The target is a bacterial DUF503 domain-containing protein: MERTMEQGSMVAGLGLIVLHIDGCRSLKEKRAVVKAMIARLRNAFNASVAEVGLNDLHRSAHIGIALVGNDVSVVNARMDQMFNAADQMGQGRVIDTQMEIFTI

The starting nanobody, numbered sequentially rather than by an antibody scheme: QLQLVETGGGLVKPGGSLRLSCVVSGFNVRLAYMAWVRQAPGKELEWVSDIRASIGTIYYADSVKGRFTISTDNAKNTLYLQMSSLKPEDTAVYYCARGTHSTSGQYGYWGQGTQVTVSS

In silico complex, binder last:
Amino acid sequence: MERTMEQGSMVAGLGLIVLHIDGCRSLKEKRAVVKAMIARLRNAFNASVAEVGLNDLHRSAHIGIALVGNDVSVVNARMDQMFNAADQMGQGRVIDTQMEIFTI
Amino acid sequence: QLQLVETGGGLVKPGGSLRLSCVVSGFNVRLAYMAWVRQAPGKELEWVSDIRASIGTIYYADSVKGRFTISTDNAKNTLYLQMSSLKPEDTAVYYCARGTHSTSGQYGYWGQGTQVTVSS
Repeated sequence: MERTMEQGSMVAGLGLIVLHIDGCRSLKEKRAVVKAMIARLRNAFNASVAEVGLNDLHRSAHIGIALVGNDVSVVNARMDQMFNAADQMGQGRVIDTQMEIFTI
Repeated sequence: QLQLVETGGGLVKPGGSLRLSCVVSGFNVRLAYMAWVRQAPGKELEWVSDIRASIGTIYYADSVKGRFTISTDNAKNTLYLQMSSLKPEDTAVYYCARGTHSTSGQYGYWGQGTQVTVSS
């Protein structure tokens, strides 16, 4: 018999936002929209946020989010709050999201 | 506030049909990975079906495939499970859950459930 530690004491969440930028004509214009969204998400949620993926499409961007906490439901809810905020910004249209949660 | 509320359960004879609903508050069902799971008396939770509406991906457990249909109504922010050809072994509390692509198969939150009873 061996009692392992109750579910690891740390929970990590990775999130992905797929953004479509209607009417975008250049990579420069895309970068401006993505930069604005990243800054707002970082400021509002104190989370690690960055553009991810190598994508040559001017109208599409992938934004990655990393969160840490001690409770799966809390990390999940906070990630959903970030997705809501991104969807409500109106700078580009959120067309898909993904989330993965780990116990370490 | 994040909330999932299941309704539509009841008592039904074998071969009958029910439609379960899950009204979601606090996030968009359209952008989420949503699931139905169930728990029969004295049994462990069993995954039933899931949907990722943004890309149109739907999966079913083998035990319900061909009999159950999962769907969403994005305008009402509601997840559905249309159940037909119900069998006594479908008797369970059915839960709506916010899923992830977790390798552990964990769900972050779920509702309080709705009872489905299939008996003669």

All structures and binding outcomes here are computed predictions, not laboratory measurements.

The first trial, Y107F in the nanobody's CDR3, is predicted to be neutral. The tyrosine only grazes target V72, and phenylalanine makes no steady contact, so the hydroxyl seems to contribute little. The starting sequence remains the working design.

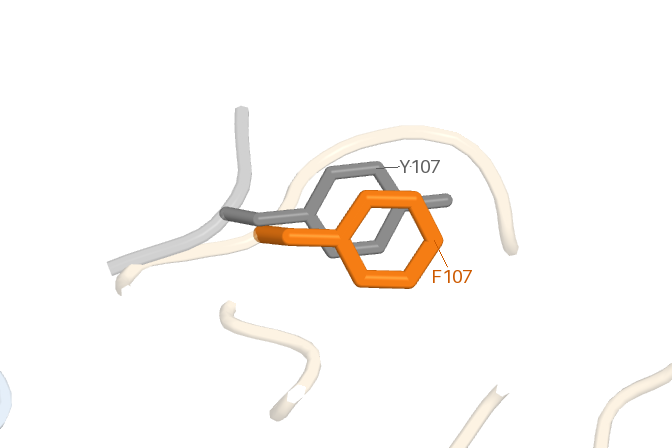
Close-up of Y107F, with the old side chain gray and the new one orange; target residues, blue in these close-ups, are too distant to appear here. Throughout, dashed lines are the polar contacts of just the one model drawn; only those that persist from model to model count as bonds in the text.

T100Y, also in CDR3, ranks higher and enters the working design. Threonine rests against M99 and I101 on a target strand, and tyrosine keeps both while reaching V72 on a target helix. The broad ring probably covers this hydrophobic patch more fully.

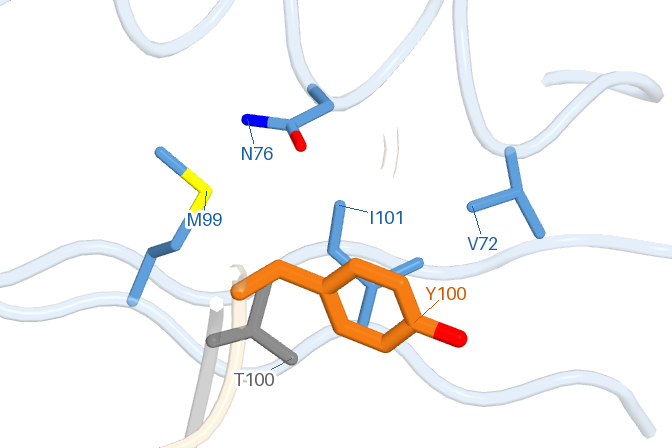
T100Y with target V72, N76, M99 and I101.

Pairing I55R in CDR2 with R98L in CDR3 makes predicted binding much weaker. Binder I55 only brushes target D96, whereas binder R98 forms a salt bridge with target D80. The variant cannot be placed reliably on the target. Losing the salt bridge is a plausible cause, but the trial does not separate the swaps.

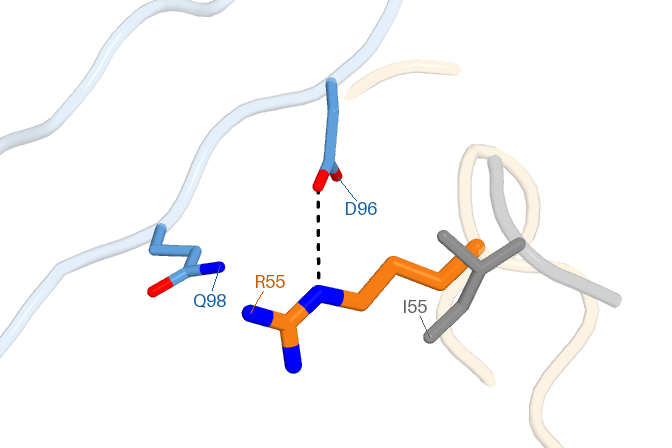
I55R with target D96 and Q98.

Y100R is strongly disfavored by the calculation. It removes the ring that lies against target V72, M99 and I101, and no dependable binding arrangement emerges. A flexible, charged side chain is probably a poor partner for these nonpolar residues.

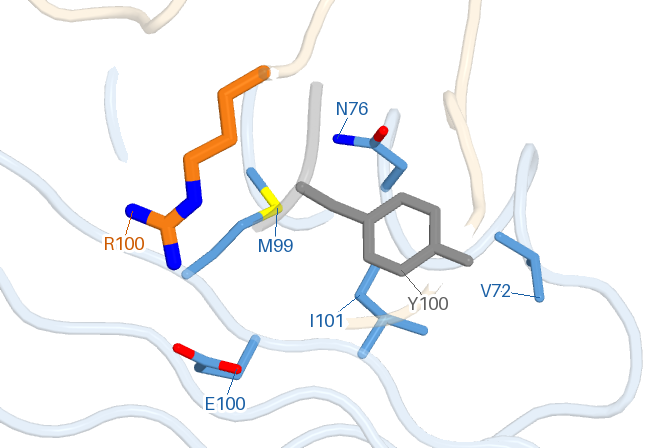
Y100R, laid onto the earlier design's pose, with target V72, N76, M99, E100 and I101.

In CDR1, L31Y ranks about level with the working design and is not kept. Leucine touches target D87, V94, D96 and T97, with a backbone hydrogen bond to T97. Tyrosine retains all of this, reaches target F83 and hydrogen-bonds to the backbone of target N84. The site evidently has room for a ring, yet the extra contacts bring no clear gain.

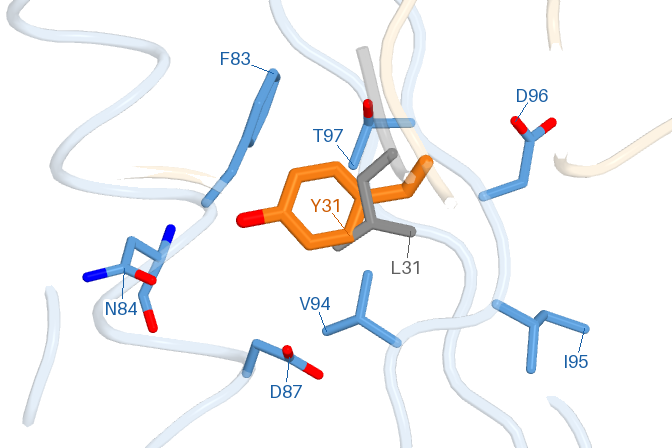
L31Y with target F83, N84, D87 and V94 through T97.

Two CDR1 swaps together, F27L and R30Y, are predicted to be beneficial, and both are carried forward. Leucine sits against target D80, as phenylalanine does. Tyrosine finds no steady partner, giving up arginine's salt bridge to target D87 and its hydrogen bond to the backbone of target V94. Elsewhere, binder L2 gains contact with target D80, and binder L31 loses contact with target D87. These changes do not readily explain the gain, and neither swap can be credited alone.

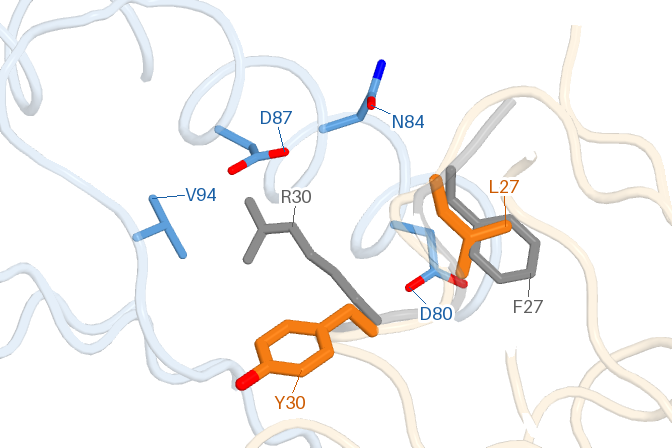
F27L and R30Y with target D80, N84, D87 and V94.

The CDR3 swap G108Y ranks far lower. Glycine hydrogen-bonds through its backbone to S73 and N76 on the target helix, while the tyrosine variant has no trustworthy pose. A backbone that approaches so closely may leave little room for a side chain.

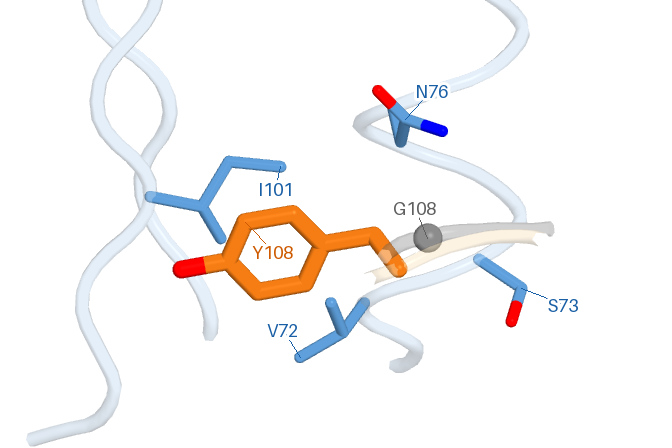
G108Y with target V72, S73, N76 and I101.

H101K, in the same loop, leaves predicted binding about the same, so histidine stays. Histidine contacts target E100 and I101, hydrogen-bonding to the former and to the backbone of the latter. Lysine merely leans against E100, with no salt bridge despite the opposite charges. Histidine's hydrogen bonds therefore appear dispensable.

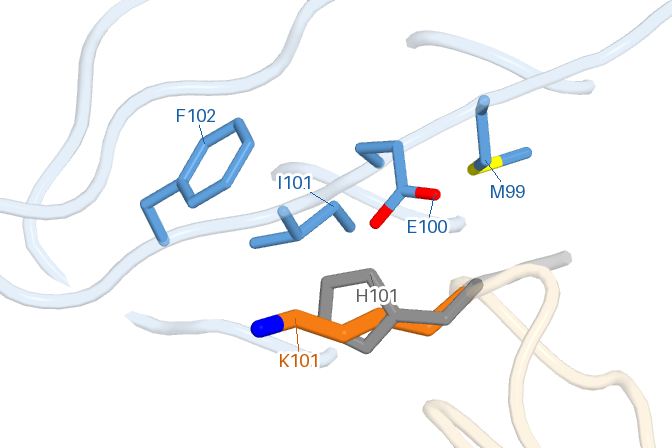
H101K with target M99, E100, I101 and F102.

Y100M is expected to hurt badly. With methionine replacing the ring that spans target V72, M99 and I101, the calculation finds no convincing placement for the nanobody. Hydrophobicity alone seems insufficient. Since the smaller threonine does support a defined interface, shape and limited flexibility may matter too.

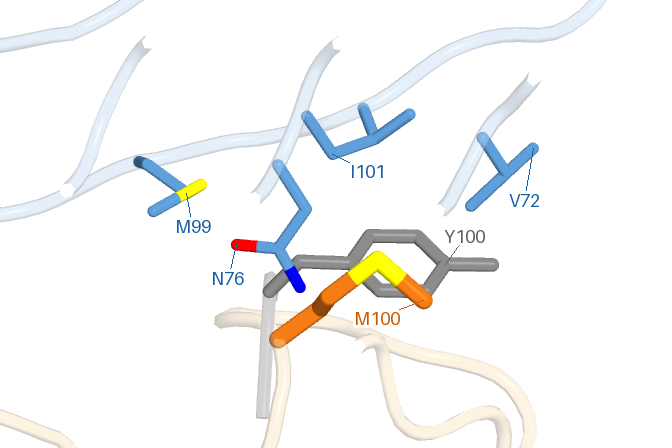
Y100M with target V72, N76, M99 and I101.

The calculation is indifferent to I55K in CDR2, and the swap is not adopted. Lysine turns a glancing contact with target D96 into a salt bridge. However, binder S54 loses its hydrogen bond to that same aspartate, and binder L31 no longer nestles against target T97. The gain and losses may cancel, which is a reason to inspect the neighbors of any new interaction.

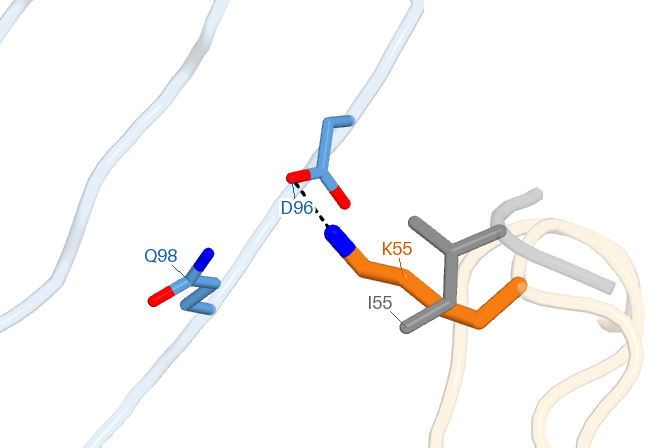
I55K with target D96 and Q98.

Combining L31N in CDR1 with G108N in CDR3 is predicted to be highly deleterious. Leucine lies along target V94 through T97, and glycine bonds to target S73 and N76. The variant's pose is too uncertain to reveal new contacts. Asparagine could be too polar at the first site, too bulky at the second, or both.

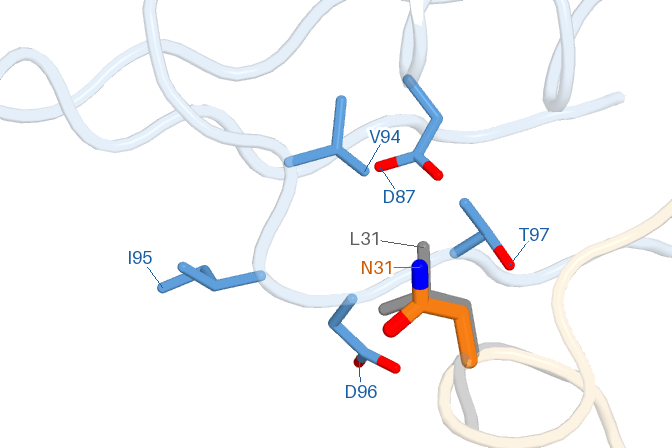
L31N, laid onto the earlier design's pose, with target D87 and V94 through T97.

R52K in CDR2 together with G108A ranks far below the working design. Lysine keeps arginine's salt bridge to target D96 and trades contact with target Q98 for a hydrogen bond to the backbone of target T97. Alanine keeps the backbone hydrogen bond to target S73, but touches N76 without bonding to it. Binder L2 also loses target Q81, and binder Y100 loses target M99. The added methyl group may displace CDR3, although this trial alone cannot assign the loss to either swap.

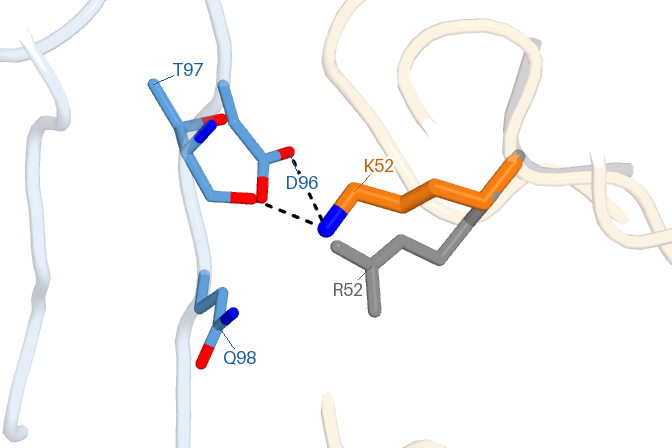
R52K with target D96, T97 and Q98.

With R52Y and Y100H, predicted binding is much weaker. Tyrosine cannot replace arginine's salt bridge to target D96, and histidine offers a smaller, more polar ring to target V72, M99 and I101. Either change could be responsible, and there is no reliable modelled complex to inspect.

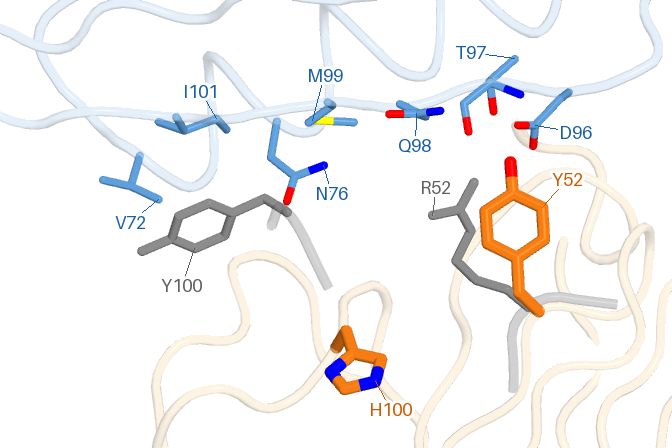
R52Y and Y100H, laid onto the earlier design's pose, with target residues including V72, D96, Q98, M99 and I101.

The single swap L31A is heavily disfavored. Leucine rests across target V94, I95, D96 and T97, whereas alanine rests only against D96, although backbone hydrogen bonding to T97 persists. Given that tyrosine is tolerated here, the position seems to need enough bulk to cover the strand.

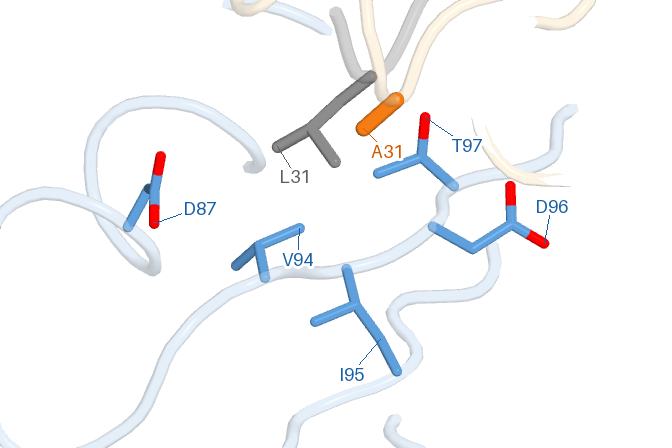
L31A with target D87 and V94 through T97.

Y30R with R52K is expected to help, and the pair joins the working design. Unlike the unengaged tyrosine, the restored arginine hydrogen-bonds to the backbone of target V94, though its earlier salt bridge to target D87 does not return. Lysine holds the salt bridge to target D96 and again exchanges contact with target Q98 for a hydrogen bond to the backbone of target T97. Both bonds to the strand may contribute. Finding R52K in a favored pair also shifts suspicion for the earlier loss toward G108A.

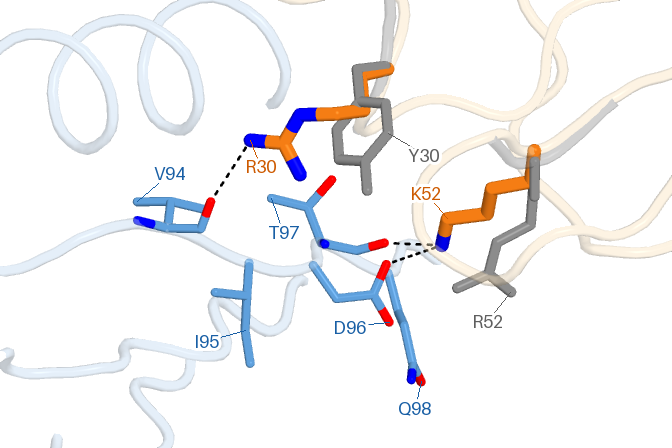
Y30R and R52K with target V94 through Q98.

Y109R in CDR3 ranks much lower. Tyrosine lies against target N76 and A77 and hydrogen-bonds to target D80, while arginine only skims target S73 and N76. Binder L2, in the framework, also loses its contacts with target A77, D80 and Q81. Arginine forms no salt bridge with the aspartate, and the ring's absence seems to loosen this whole side of the nanobody from the helix.

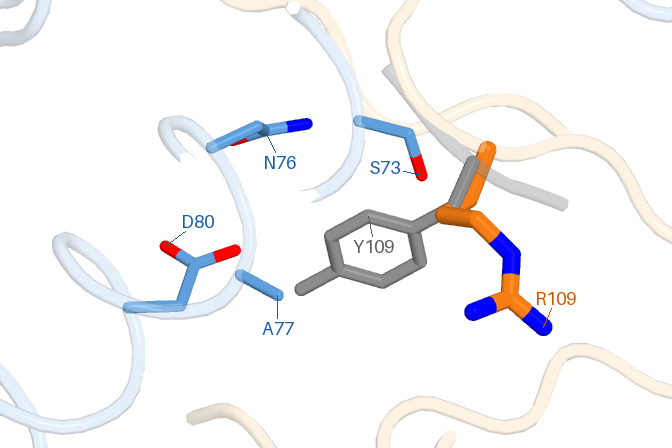
Y109R with target S73, N76, A77 and D80.

On its own, G108A is predicted to be strongly deleterious. Once more, the backbone hydrogen bond to target S73 survives and the one to N76 becomes a simple contact. Binder L2 loses target D80 and Q81, and binder L31 loses target I95, although binder R30 regains its salt bridge to target D87. Even a methyl group thus appears costly here, perhaps through crowding or because the loop needs glycine's backbone freedom.

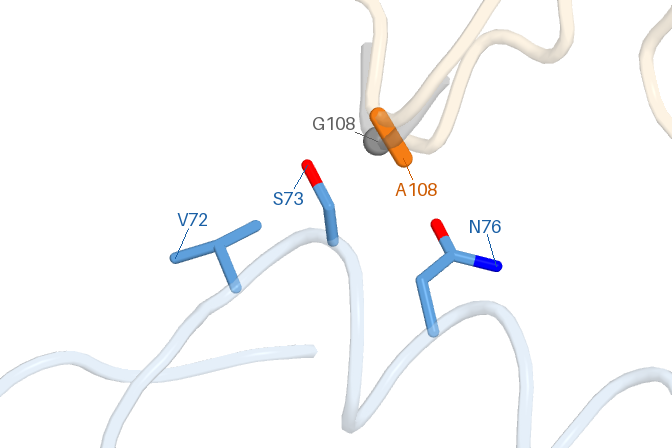
G108A with target V72, S73 and N76.

R30N makes little difference to predicted binding, and arginine is retained. Asparagine loses the hydrogen bond to the backbone of target V94 and gains no lasting contact, so that bond seems to be worth little. This hints that R52K drives the gain it shares with Y30R, though it is never tested alone.

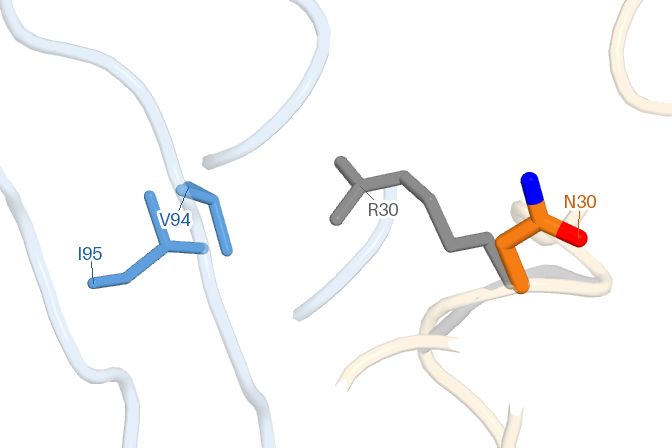
R30N with target V94 and I95.

The calculation strongly disfavors the CDR1 pair G26R and N28K. Binder position 26 stays at the fringe of target D80 and N84, while lysine touches target D87 without asparagine's hydrogen bond. Binder R30 gains a salt bridge to D87, but binder L2 loses target D80 and Q81, and binder G108 loses its bond to target N76. The pair may shift the nanobody against the helix, with each swap's share unresolved.

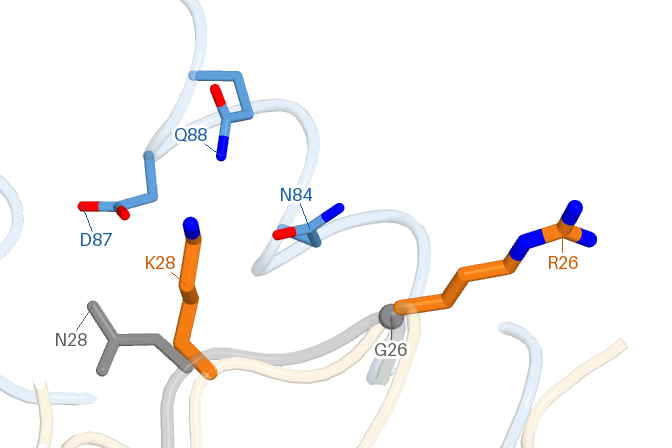
G26R and N28K with target N84, D87 and Q88.

The best design overall carries F27L, R52K and T100Y, with position 30 back at its original arginine. It ranks far higher than the start, and its interface is predicted with moderate confidence.

Its sequence: QLQLVETGGGLVKPGGSLRLSCVVSGLNVRLAYMAWVRQAPGKELEWVSDIKASIGTIYYADSVKGRFTISTDNAKNTLYLQMSSLKPEDTAVYYCARGYHSTSGQYGYWGQGTQVTVSS

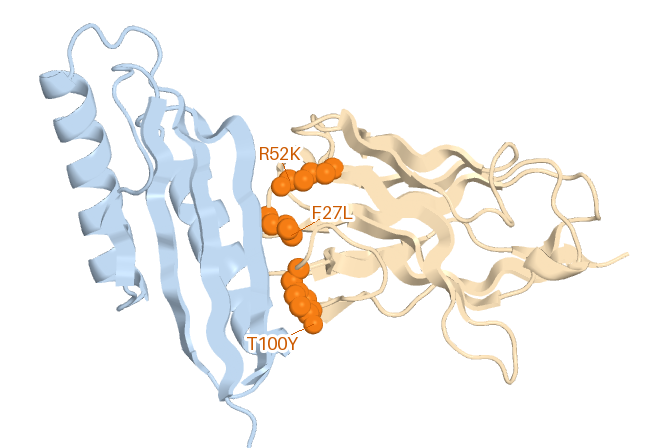
The whole final complex, with the target pale blue, the binder pale orange and the side chains that differ from the start as orange spheres.

The predictions favor a binder that engages both the target's helix and its strand from V94 to I101. In CDR3, tyrosine is the best residue tried at position 100, where it spans target V72, M99 and I101. Glycine at 108 lets the backbone bond to target S73 and N76, and tyrosine at 109 meets target N76, A77 and D80. Binder L2 and L27 add contact around D80. Along the strand, binder position 31 needs a substantial side chain, with leucine and tyrosine scoring alike.

The target's aspartates have polar partners in the favored design: binder R98 pairs with D80, binder K52 and S54 with D96, and binder N28 with D87. Their individual importance is less certain, since none is changed alone. Binder positions 30, 55, 101 and 107 each tolerate the single swap tried there.

The predictions argue against adding a side chain at binder position 108, shrinking 31 to alanine, placing arginine or methionine at 100, or placing arginine at 109. They also give no support to adding positive charge simply because the site is acidic, as a new salt bridge can coincide with an unchanged or much lower rank when other contacts are lost.